Reshaping a Minibinder against a Bacteroidota Branched-Chain-Amino-Acid Transaminase

The surface that the binder covered on this transaminase consisted of a helical patch, part hydrophobic and part charged, and a neighboring loop and strand near the enzyme's C terminus. The binder was a helical protein of 80 residues. All structures and binding effects described here were predicted by computation, and none was measured.

Target sequence: MMTTTLFDIRPVNHSRRTDVDLDNLKFGSVFSDHQFRMDFENGQWNTGVIEPFGNMSLSPAAMSLHYGQAIFEGMKAFRQEDGSVALFRPQANITRLNVSADRMCMPAVDEALFLEALSELVQLDAAWVPDGDGASLYIRPFMFSTEVHVGVKPSDEYRFMIFTCPVGPYYKGSVKVKVETEYTRAAPGGTGFAKAAGNYAAALKPTELAKAQGYQQILWTDAVEHKYIEESGTMNAVFVLDGKLVSPALGDTVLNGVTRNSVLTLSRHFGMEVEERRLSVAELKASAESGALTEAFGVGTAATMTPIEAIGFAGGDVSLPPIALWTVMPKLSKALDDIRRGRTEDHFGWRFTL

Starting binder: MSNVRELLDKYPEAPPDELRIYIYVFFRRYVRAGLLTPEQRETFERLKRLFARTKTEEGKRAVAELMVDSLEEWVEEARR

Predicted complex (target, then binder):
């Protein structure tokens, strides 16, 4: 049947929207009225459902609870200057979801179907998209195995879901990062390029140790020699070295960040030299000490950009120049925000207006 | 219906991989609207597979243009 009802839509009887102050939000604890759900069984995806946001029941033997076959994404929608709503780079996120799904032996989600599902969900919950400075609608697509079975194998059953959260400004200020040379985030042949839930759980111990030492985040290094920089906390890392933008090269051990790609694309558009290459701890330290390193920041969906004010090396912390003097990060931050909110022309096809 | 050609004209700097999802959404809309024959739908699915196998940006752009040309022709034909 080629002409069908696209999704089974079950709207809430009473919106919770009027119970929520969009001008006073805590990140990640307020959820919009609806969710999208689509189940995989018998070798195929069933019809998607848009339904009230709510709890689900799982068997204690649901395989994801034991063996961690679970992936996720993070992206945002923005209220536009003209009052409409736009998704930011939804294709990049669904492409990356499917890269993660392949790595974890999970079924792919059709990209155009994803965009249709997300569009319907966000349109239904359009009142939940805040318009305040720094505010956005956070979107969580995710998939997990649901087969009831004890034993390690690829599941035969999965659930794909999307839910959304209105969020206020994600302000954490600047961070001090610890160069990590004992624990590993990712290794060649591992899952570091995938957004697999287990990667994030594995990072908790070293992160808590770094916090106990007075750092806010870890600057991760390679698993083989702990010699080369890879990521900062849960974000990609970007450095301004001798007037050039430098970010660790993509590969098995560096997540292909949508914000990273956006920042590098904008930098090239502005005429900056951009290098995607290995950056050793030794080069980073020498550059920080000499003043060749003028700015450093993490890039990711939640915070967008997080300035790194100091880097903790084995021999002690080295401070970067005062953030008030930085010019590259603020320019990139403004340019990206202006595109996301419809203030400037979108040269790259990044803004999908609903 | 807004035509799919405008995507290529509006975003001349965007890589074809950034634009393909929008082309595919137009395809799905046209299928739901009954504007494409079964043969045309099968042809478009083959173009999607060709796009996926194409390695160069120049080649991908050529396939994307062919996708757009095909959809425009088929929709125009259906509306006569």
């Amino acid at each position: 049947m080629m002409t069908t009802t696209l999704f089974d839509i079950r709207p809430v009887n009473h919106s919770r929207r009027t119970d929520v102050d969009l001008d006073n939000l805590k990140f990640g604890s307020v959820f919009s009225d609806h969710q999208f759900r689509m189940d995989f069984e018998n070798g195929q995806w069933n019809t998607g459902v848009i339904e009230p946001f709510g709890n689900m029941s799982l068997s204690p033997a649901a395989m994801s609870l034991h063996y961690g076959q679970a992936i996720f994404e993070g992206m945002k929608a923005f209220r536009q200057e003209d009052g409409s709503v736009a998704l930011f780079r939804p294709q990049a996120n669904i492409t990356r979801l499917n890269v993660s799904a392949d790595r974890m032996c999970m079924p792919a989600v059709d990209e155009a179907l994803f965009l249709e599902a997300l569009s319907e969900l966000v349109q239904l919950d359009a009142a939940w998209v805040p318009d305040g400075d720094g505010a956005s609608l956070y979107i969580r697509p995710f998939m997990f195995s649901t087969e009831v079975h004890v034993g390690v194998k690829p599941s035969d059953e999965y659930r794909f879901m999307i839910f959304t959260c209105p969020v206020g400004p994600y302000y954490k200020g600047s961070v001090k990062v610890k160069v990590e040379t004992e624990y590993t985030r990712a290794a060649p042949g591992g899952t570091g390029f995938a957004k697999a839930a287990g990667n994030y759980a594995a990072a908790l111990k070293p992160t808590e140790l770094a916090k106990a030492q007075g750092y806010q985040q870890i600057l991760w290094t390679d698993a083989v020699e702990h010699k080369y920089i890879e990521e900062s906390g849960t974000m990609n890392a970007v450095f301004v070295l001798d007037g050039k933008l430098v970010s660790p090269a993509l590969g098995d051990t560096v997540l292909n960040g949508v914000t990273r790609n956006s920042v590098l694309t904008l930098s090239r558009h502005f005429g900056m030299e951009v290098e995607e290459r290995r950056l050793s701890v030794a080069e980073l330290k020498a550059s920080a000490e000499s003043g060749a390193l003028t700015e450093a920041f993490g890039v990711g969906t939640a915070a967008t950009m997080t300035p790194i004010e100091a880097i903790g090396f084995a021999g002690g912390d080295v401070s970067l120049p005062p953030i008030a003097l930085w010019t590259v990060m603020p320019k990139l931050s403004k340019a990206l925000d202006d595109i996301r909110r419809g203030r400037t022309e979108d040269h790259f096809g990044w803004r999908f207006t609903l | 219906m807004s035509n799919v050609r405008e995507l290529l004209d509006k975003y001349p700097e965007a890589p074809p991989d950034e634009l393909r999802i929008y082309i595919y959404v137009f395809f799905r809309r046209y299928v739901r609207a009954g504007l494409l024959t079964p043969e045309q739908r099968e042809t478009f699915e083959r173009l999607k597979r060709l796009f996926a196998r194409t390695k160069t940006e120049e080649g991908k752009r050529a396939v994307a243009e062919l996708m757009v040309d095909s959809l425009e022709e088929w929709v125009e034909e259906a509306r006569r």

At the outset, the binder's second helix lay across the target's Q91, A112 and L115, with salt bridges to the target's R89, E111 and E116. The binder loop preceding that helix rested on target residues H347 to G349. Each step made one or more swaps in the parent, meaning the best design so far, and was judged against it.

1. E13P was predicted to bind more loosely than the parent, here the starting design. In the binder's loop, E13 had packed against the target's H347, whereas the proline variant could not be placed reliably on the target. Proline restricts the backbone and lacks an amide hydrogen, either of which may have hindered the loop's fit. The swap was dropped.

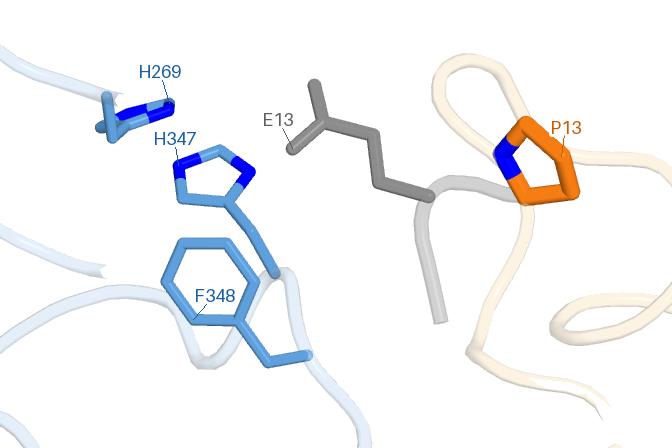
E13P laid onto the parent's pose near target residues H269, H347 and F348, with the old side chain gray, the new one orange and the target blue. These views use one predicted model apiece and draw its polar contacts as dashes; the description keeps to bonds found in a majority of the models.

2. R41H left the binder sticking to the target much as before, according to the prediction. Neither arginine nor histidine made lasting contact from this position in the third helix, although the binder's R20 gained some packing against the target's Q91. The charge here seemed to matter little, and the parent was kept.

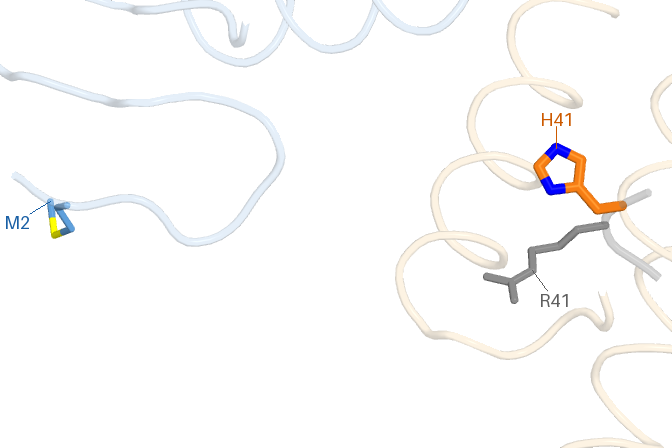
R41H, shown with the target's M2.

3. With E18Y applied, predicted binding was reduced. E18, in the binder's second helix, had formed a salt bridge with the target's R89. Tyrosine removed the negative charge and added a bulky ring, and no dependable binding arrangement emerged. Loss of the charge pair was a likely cause, though crowding could have contributed. E18 was retained.

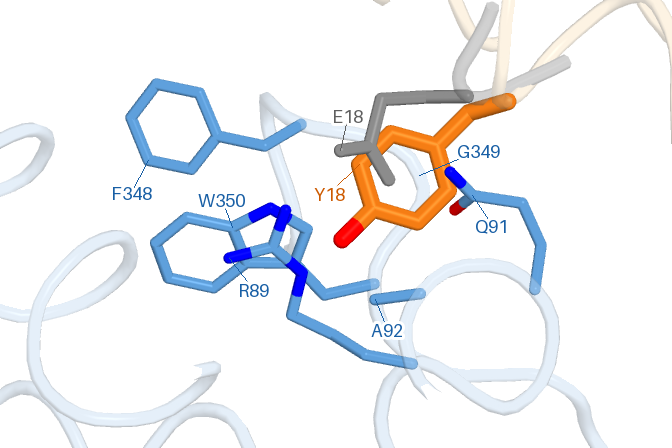
E18Y laid onto the parent's pose beside target residues R89, Q91, A92 and F348 to W350.

4. Y11R gave a binder that was probably looser than the parent in the models. The binder's loop residue Y11 had packed on the target's G349, and with arginine the position of the binder became uncertain. Glycine has no side chain, so it leaves backbone exposed for a flat ring to lie against. A flexible, charged arginine may have covered that surface poorly, and the swap was discarded.

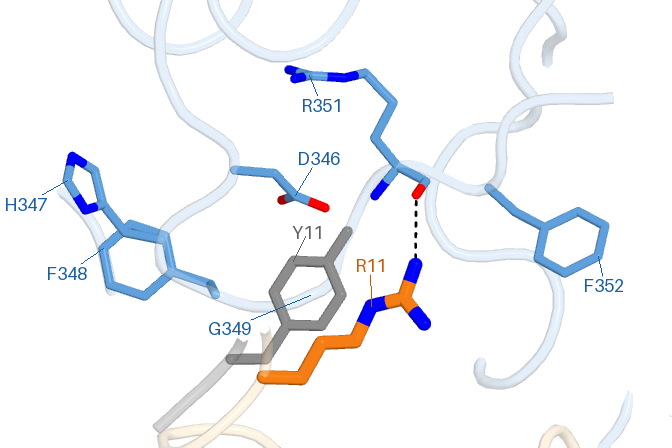
Y11R near target residues D346 to G349, R351 and F352.

5. D17I + E18Q + V25M made the binder stick less tightly in the prediction. All three sites lay in the second helix: D17 had grazed the target's Q91, E18 had paired with its R89, and V25 had packed on its A112 and L115. The variant had no well-defined placement. Glutamine cannot form a salt bridge, and methionine may have been too long for the space valine filled, but the effects could not be separated. None was carried forward.

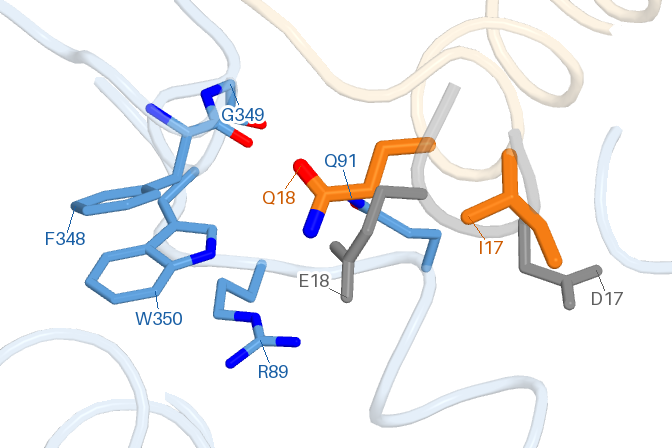
D17I and E18Q with target residues R89, Q91 and F348 to W350.

6. With E13L in place, computed binding was enhanced. Glutamate had packed only on the target's H347, while leucine packed on both H347 and F348, and its backbone formed a hydrogen bond with that of H347. A nonpolar side chain plausibly suited these two rings and drew the loops into closer register. Such backbone pairing might also explain why proline had fared poorly here. This variant became the parent.

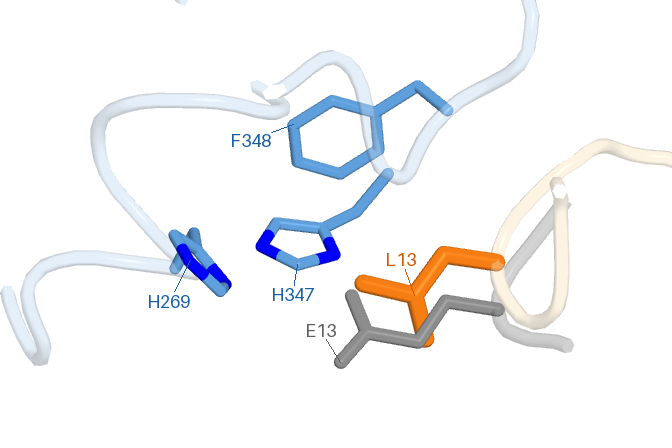
E13L beside target residues H269, H347 and F348.

7. Y11Q was predicted to be a far looser binder than the new parent. The tyrosine's packing on the target's G349 gave way to a complex with no trustworthy arrangement. Since neutral glutamine also did badly, arginine's charge was unlikely to be the whole problem in step 4, and the missing ring offered a shared explanation. Y11 stayed.

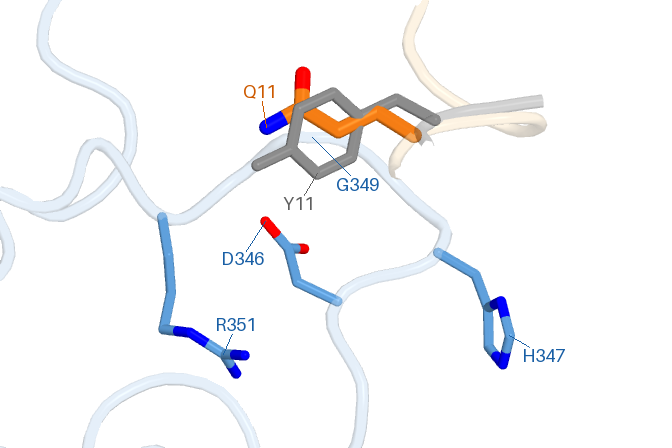
Y11Q near target residues D346, H347, G349 and R351.

8. M1P made the binder hold the target more tightly, as modeled. Neither residue at the binder's N terminus touched the target consistently, and the only contact change was that the binder's Y22 stopped packing on the target's L115. The contacts did not explain the gain. M1P joined E13L in the parent.

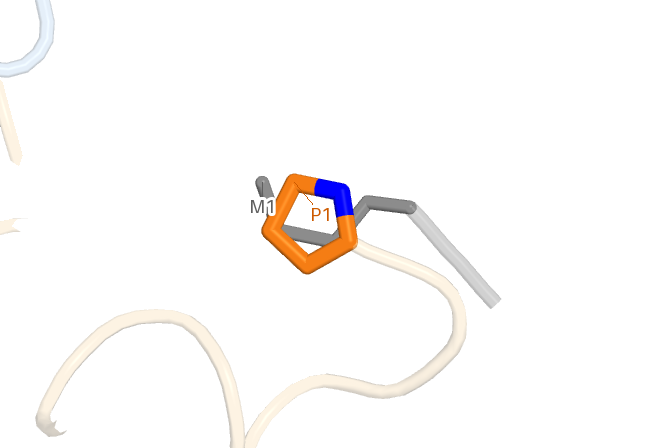
M1P, with no target residue close enough to be drawn.

9. With Y11W + I21T + Y24W applied, predicted binding fell sharply. Besides Y11 on the target's G349, these swaps altered two residues of the binder's second helix: I21, which had packed on the target's Q91, E111 and L115, and Y24, which had only brushed its A112. No reliable complex was obtained. Threonine put a hydroxyl at a central packing site, and either tryptophan may have been too large, but no single swap could be blamed. All were dropped.

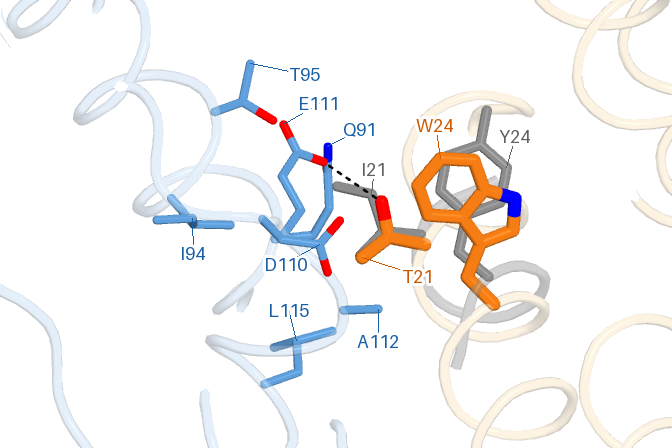
I21T and Y24W among target residues Q91, I94, T95, D110, E111, A112 and L115.

10. Y11Q, now made in the parent carrying M1P, was again expected to bind far more loosely. This time glutamine did pack on the target's G349. Elsewhere, the binder's Y22 regained the target's L115 and the binder's V25 reached its E116, but Y22 lost its hydrogen bond to the G349 backbone. Merely touching G349 thus appeared to be no substitute for covering it with the tyrosine ring. The parent was unchanged.

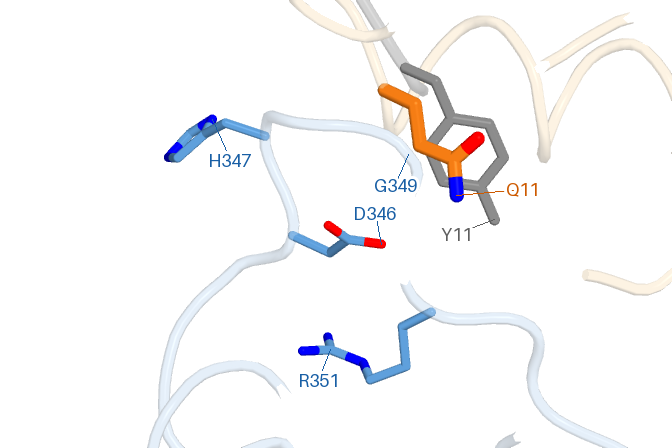
Y11Q in the M1P-bearing parent, with target residues D346, H347, G349 and R351.

11. I21V + Y22L + V31T made the binder stick far more tightly in the prediction. All three lay in the second helix. V21 kept isoleucine's packing on the target's Q91, E111 and L115. L22 kept tyrosine's packing on the target's Q91 and F352 but gave up its hydrogen bonds to Q91 and the G349 backbone, while the binder's E18 gained a hydrogen bond to Q91. Position 31 made no lasting contact before or after. Smaller hydrophobic side chains may have let the helix settle more comfortably, although no swap was tested alone. All three entered the parent.

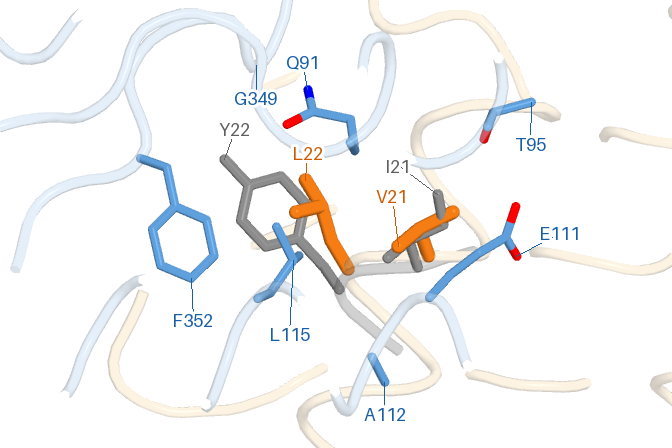
I21V and Y22L with target residues Q91, T95, E111, A112, L115, G349 and F352.

12. With R20L applied, computed binding was greatly reduced. R20, in the binder's second helix, had formed a salt bridge with the target's E111, and the leucine variant found no convincing placement. Leucine offers nothing to a carboxylate, so the loss of this charge pair probably accounted for the result. R20 was retained.

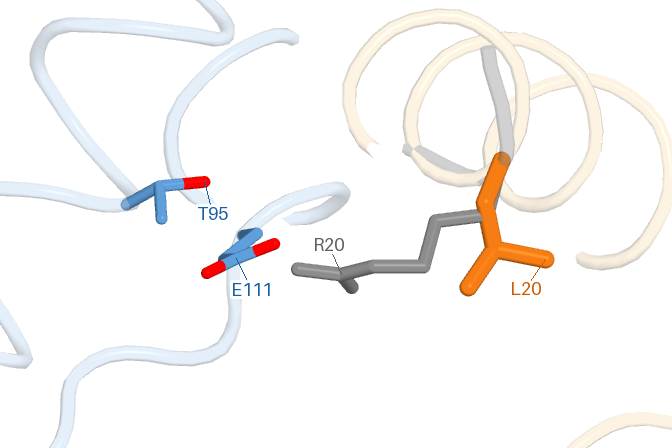
R20L near target residues T95 and E111.

13. R46E was probably indistinguishable from the parent in predicted binding. This position in the binder's third helix had no persistent target contact with either residue, which likely explained why reversing its charge mattered so little. The swap was not adopted.

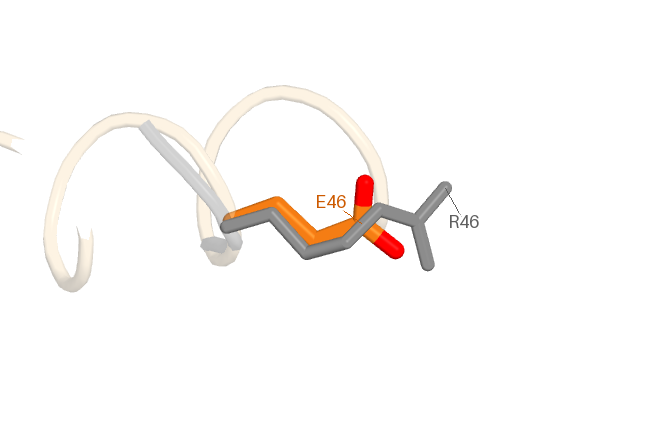
R46E, with no target residue within drawing range.

14. A33E + R46E + A52D left the binder's modeled hold on the target about as before. Position 33 in the second helix and positions 46 and 52 in the third made no steady contact in either design. Added negative charge seemed to be tolerated away from the interface, but it brought no advantage, and the parent stood.

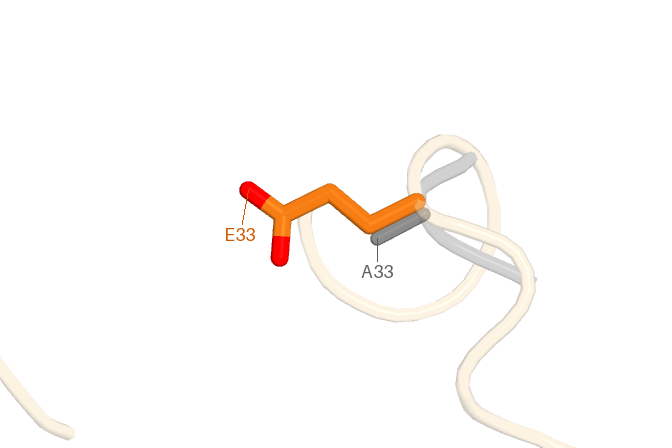
A33E, with no target residue near enough to show.

15. With L50R applied, predicted binding was maintained. Neither leucine nor arginine at this site in the binder's third helix engaged the target consistently, so the new positive charge apparently found no partner there. L50 was kept.

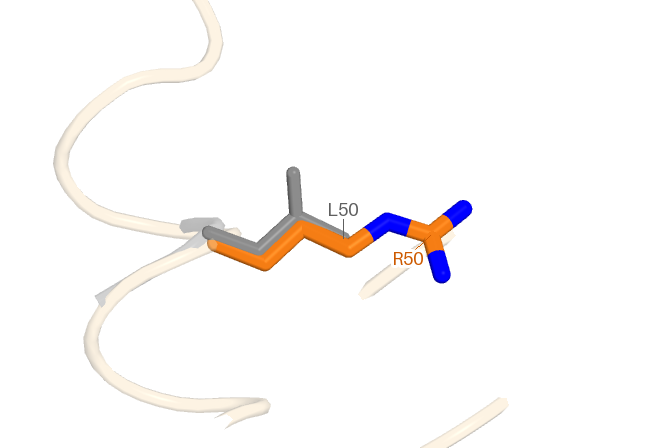
L50R, with no target residue close enough to appear.

16. K10I + E18Q + R32F was predicted to bind far more loosely than the parent. K10, in the binder's first helix, had lightly touched the target's D346 and H347. In the second helix, E18 had held the target's R89 by a salt bridge and its Q91 by a hydrogen bond and packing, while R32 had packed on the target's L6 and paired with its E116. The variant's placement was unreliable. Removing charge pairs at both ends of the helix was a plausible cause, though the share of each swap was unknown. The set was discarded.

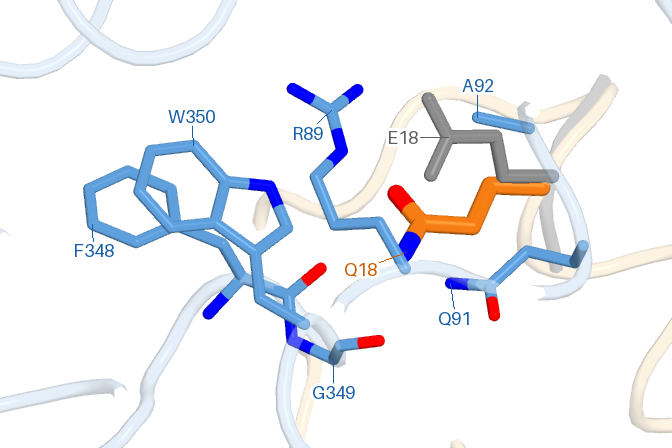
E18Q laid onto the parent's pose beside target residues R89, Q91, A92 and F348 to W350.

17. L66E left the binder sticking about as tightly as before in the models. Position 66, in the fourth helix, had no stable target contact with either side chain. The binder's Y11 and P12 gained packing on the target's D346 and H347, respectively, without a clear benefit, and the swap was not kept.

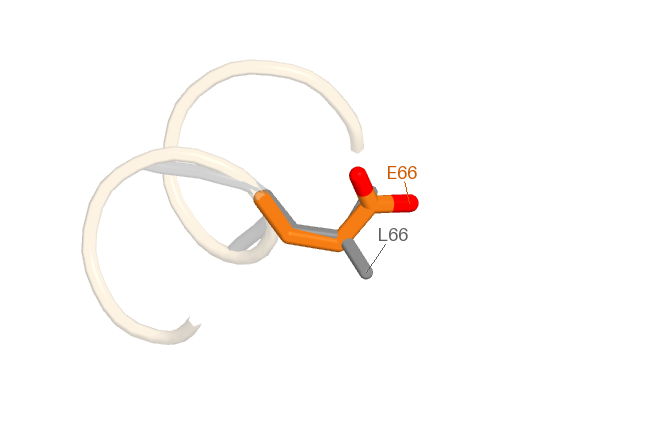
L66E, with no target residue in range to be drawn.

The best design was therefore the product of step 11, carrying M1P + E13L + I21V + Y22L + V31T. It was predicted to bind far better than the starting design, and its interface was modeled with confidence.

Final binder: PSNVRELLDKYPLAPPDELRVLIYVFFRRYTRAGLLTPEQRETFERLKRLFARTKTEEGKRAVAELMVDSLEEWVEEARR

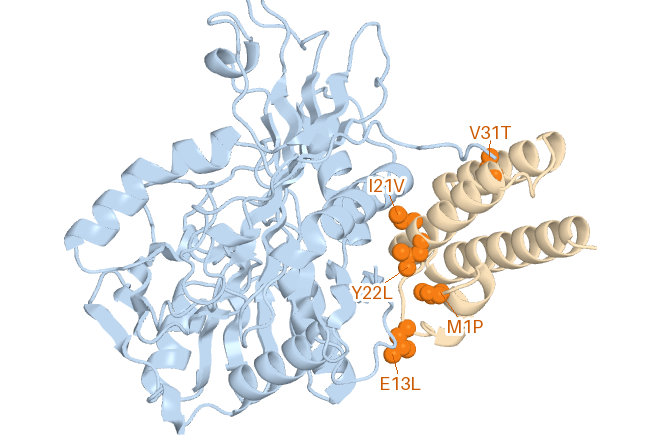
The whole final complex, with the target pale blue, the binder pale orange and the side chains that differ from the start as orange spheres.

For this target, the predictions favored a compact hydrophobic center bordered by complementary charges. The binder's V21, L22 and V25 supplied the center, together covering the target's Q91, A112, L115 and F352, though the smaller residues at 21 and 22 were tested only as part of a group. Around them, an acid at binder position 18 met the target's R89 and Q91, and arginines at 20, 28 and 32 met the target's E111 and E116. The evidence was most direct for E18 and R20, whereas R28 was never varied. In the binder's loop, the predictions favored tyrosine at 11 over the target's G349 and leucine at 13 against its H347 and F348.

The changes to avoid, by the same predictions, were removing the charge at 18 or 20, placing proline at 13, and exchanging the ring at 11 for a flexible polar side chain. Swaps tried in the third and fourth helices made little difference, and proline at position 1 was favored for reasons the interface did not reveal.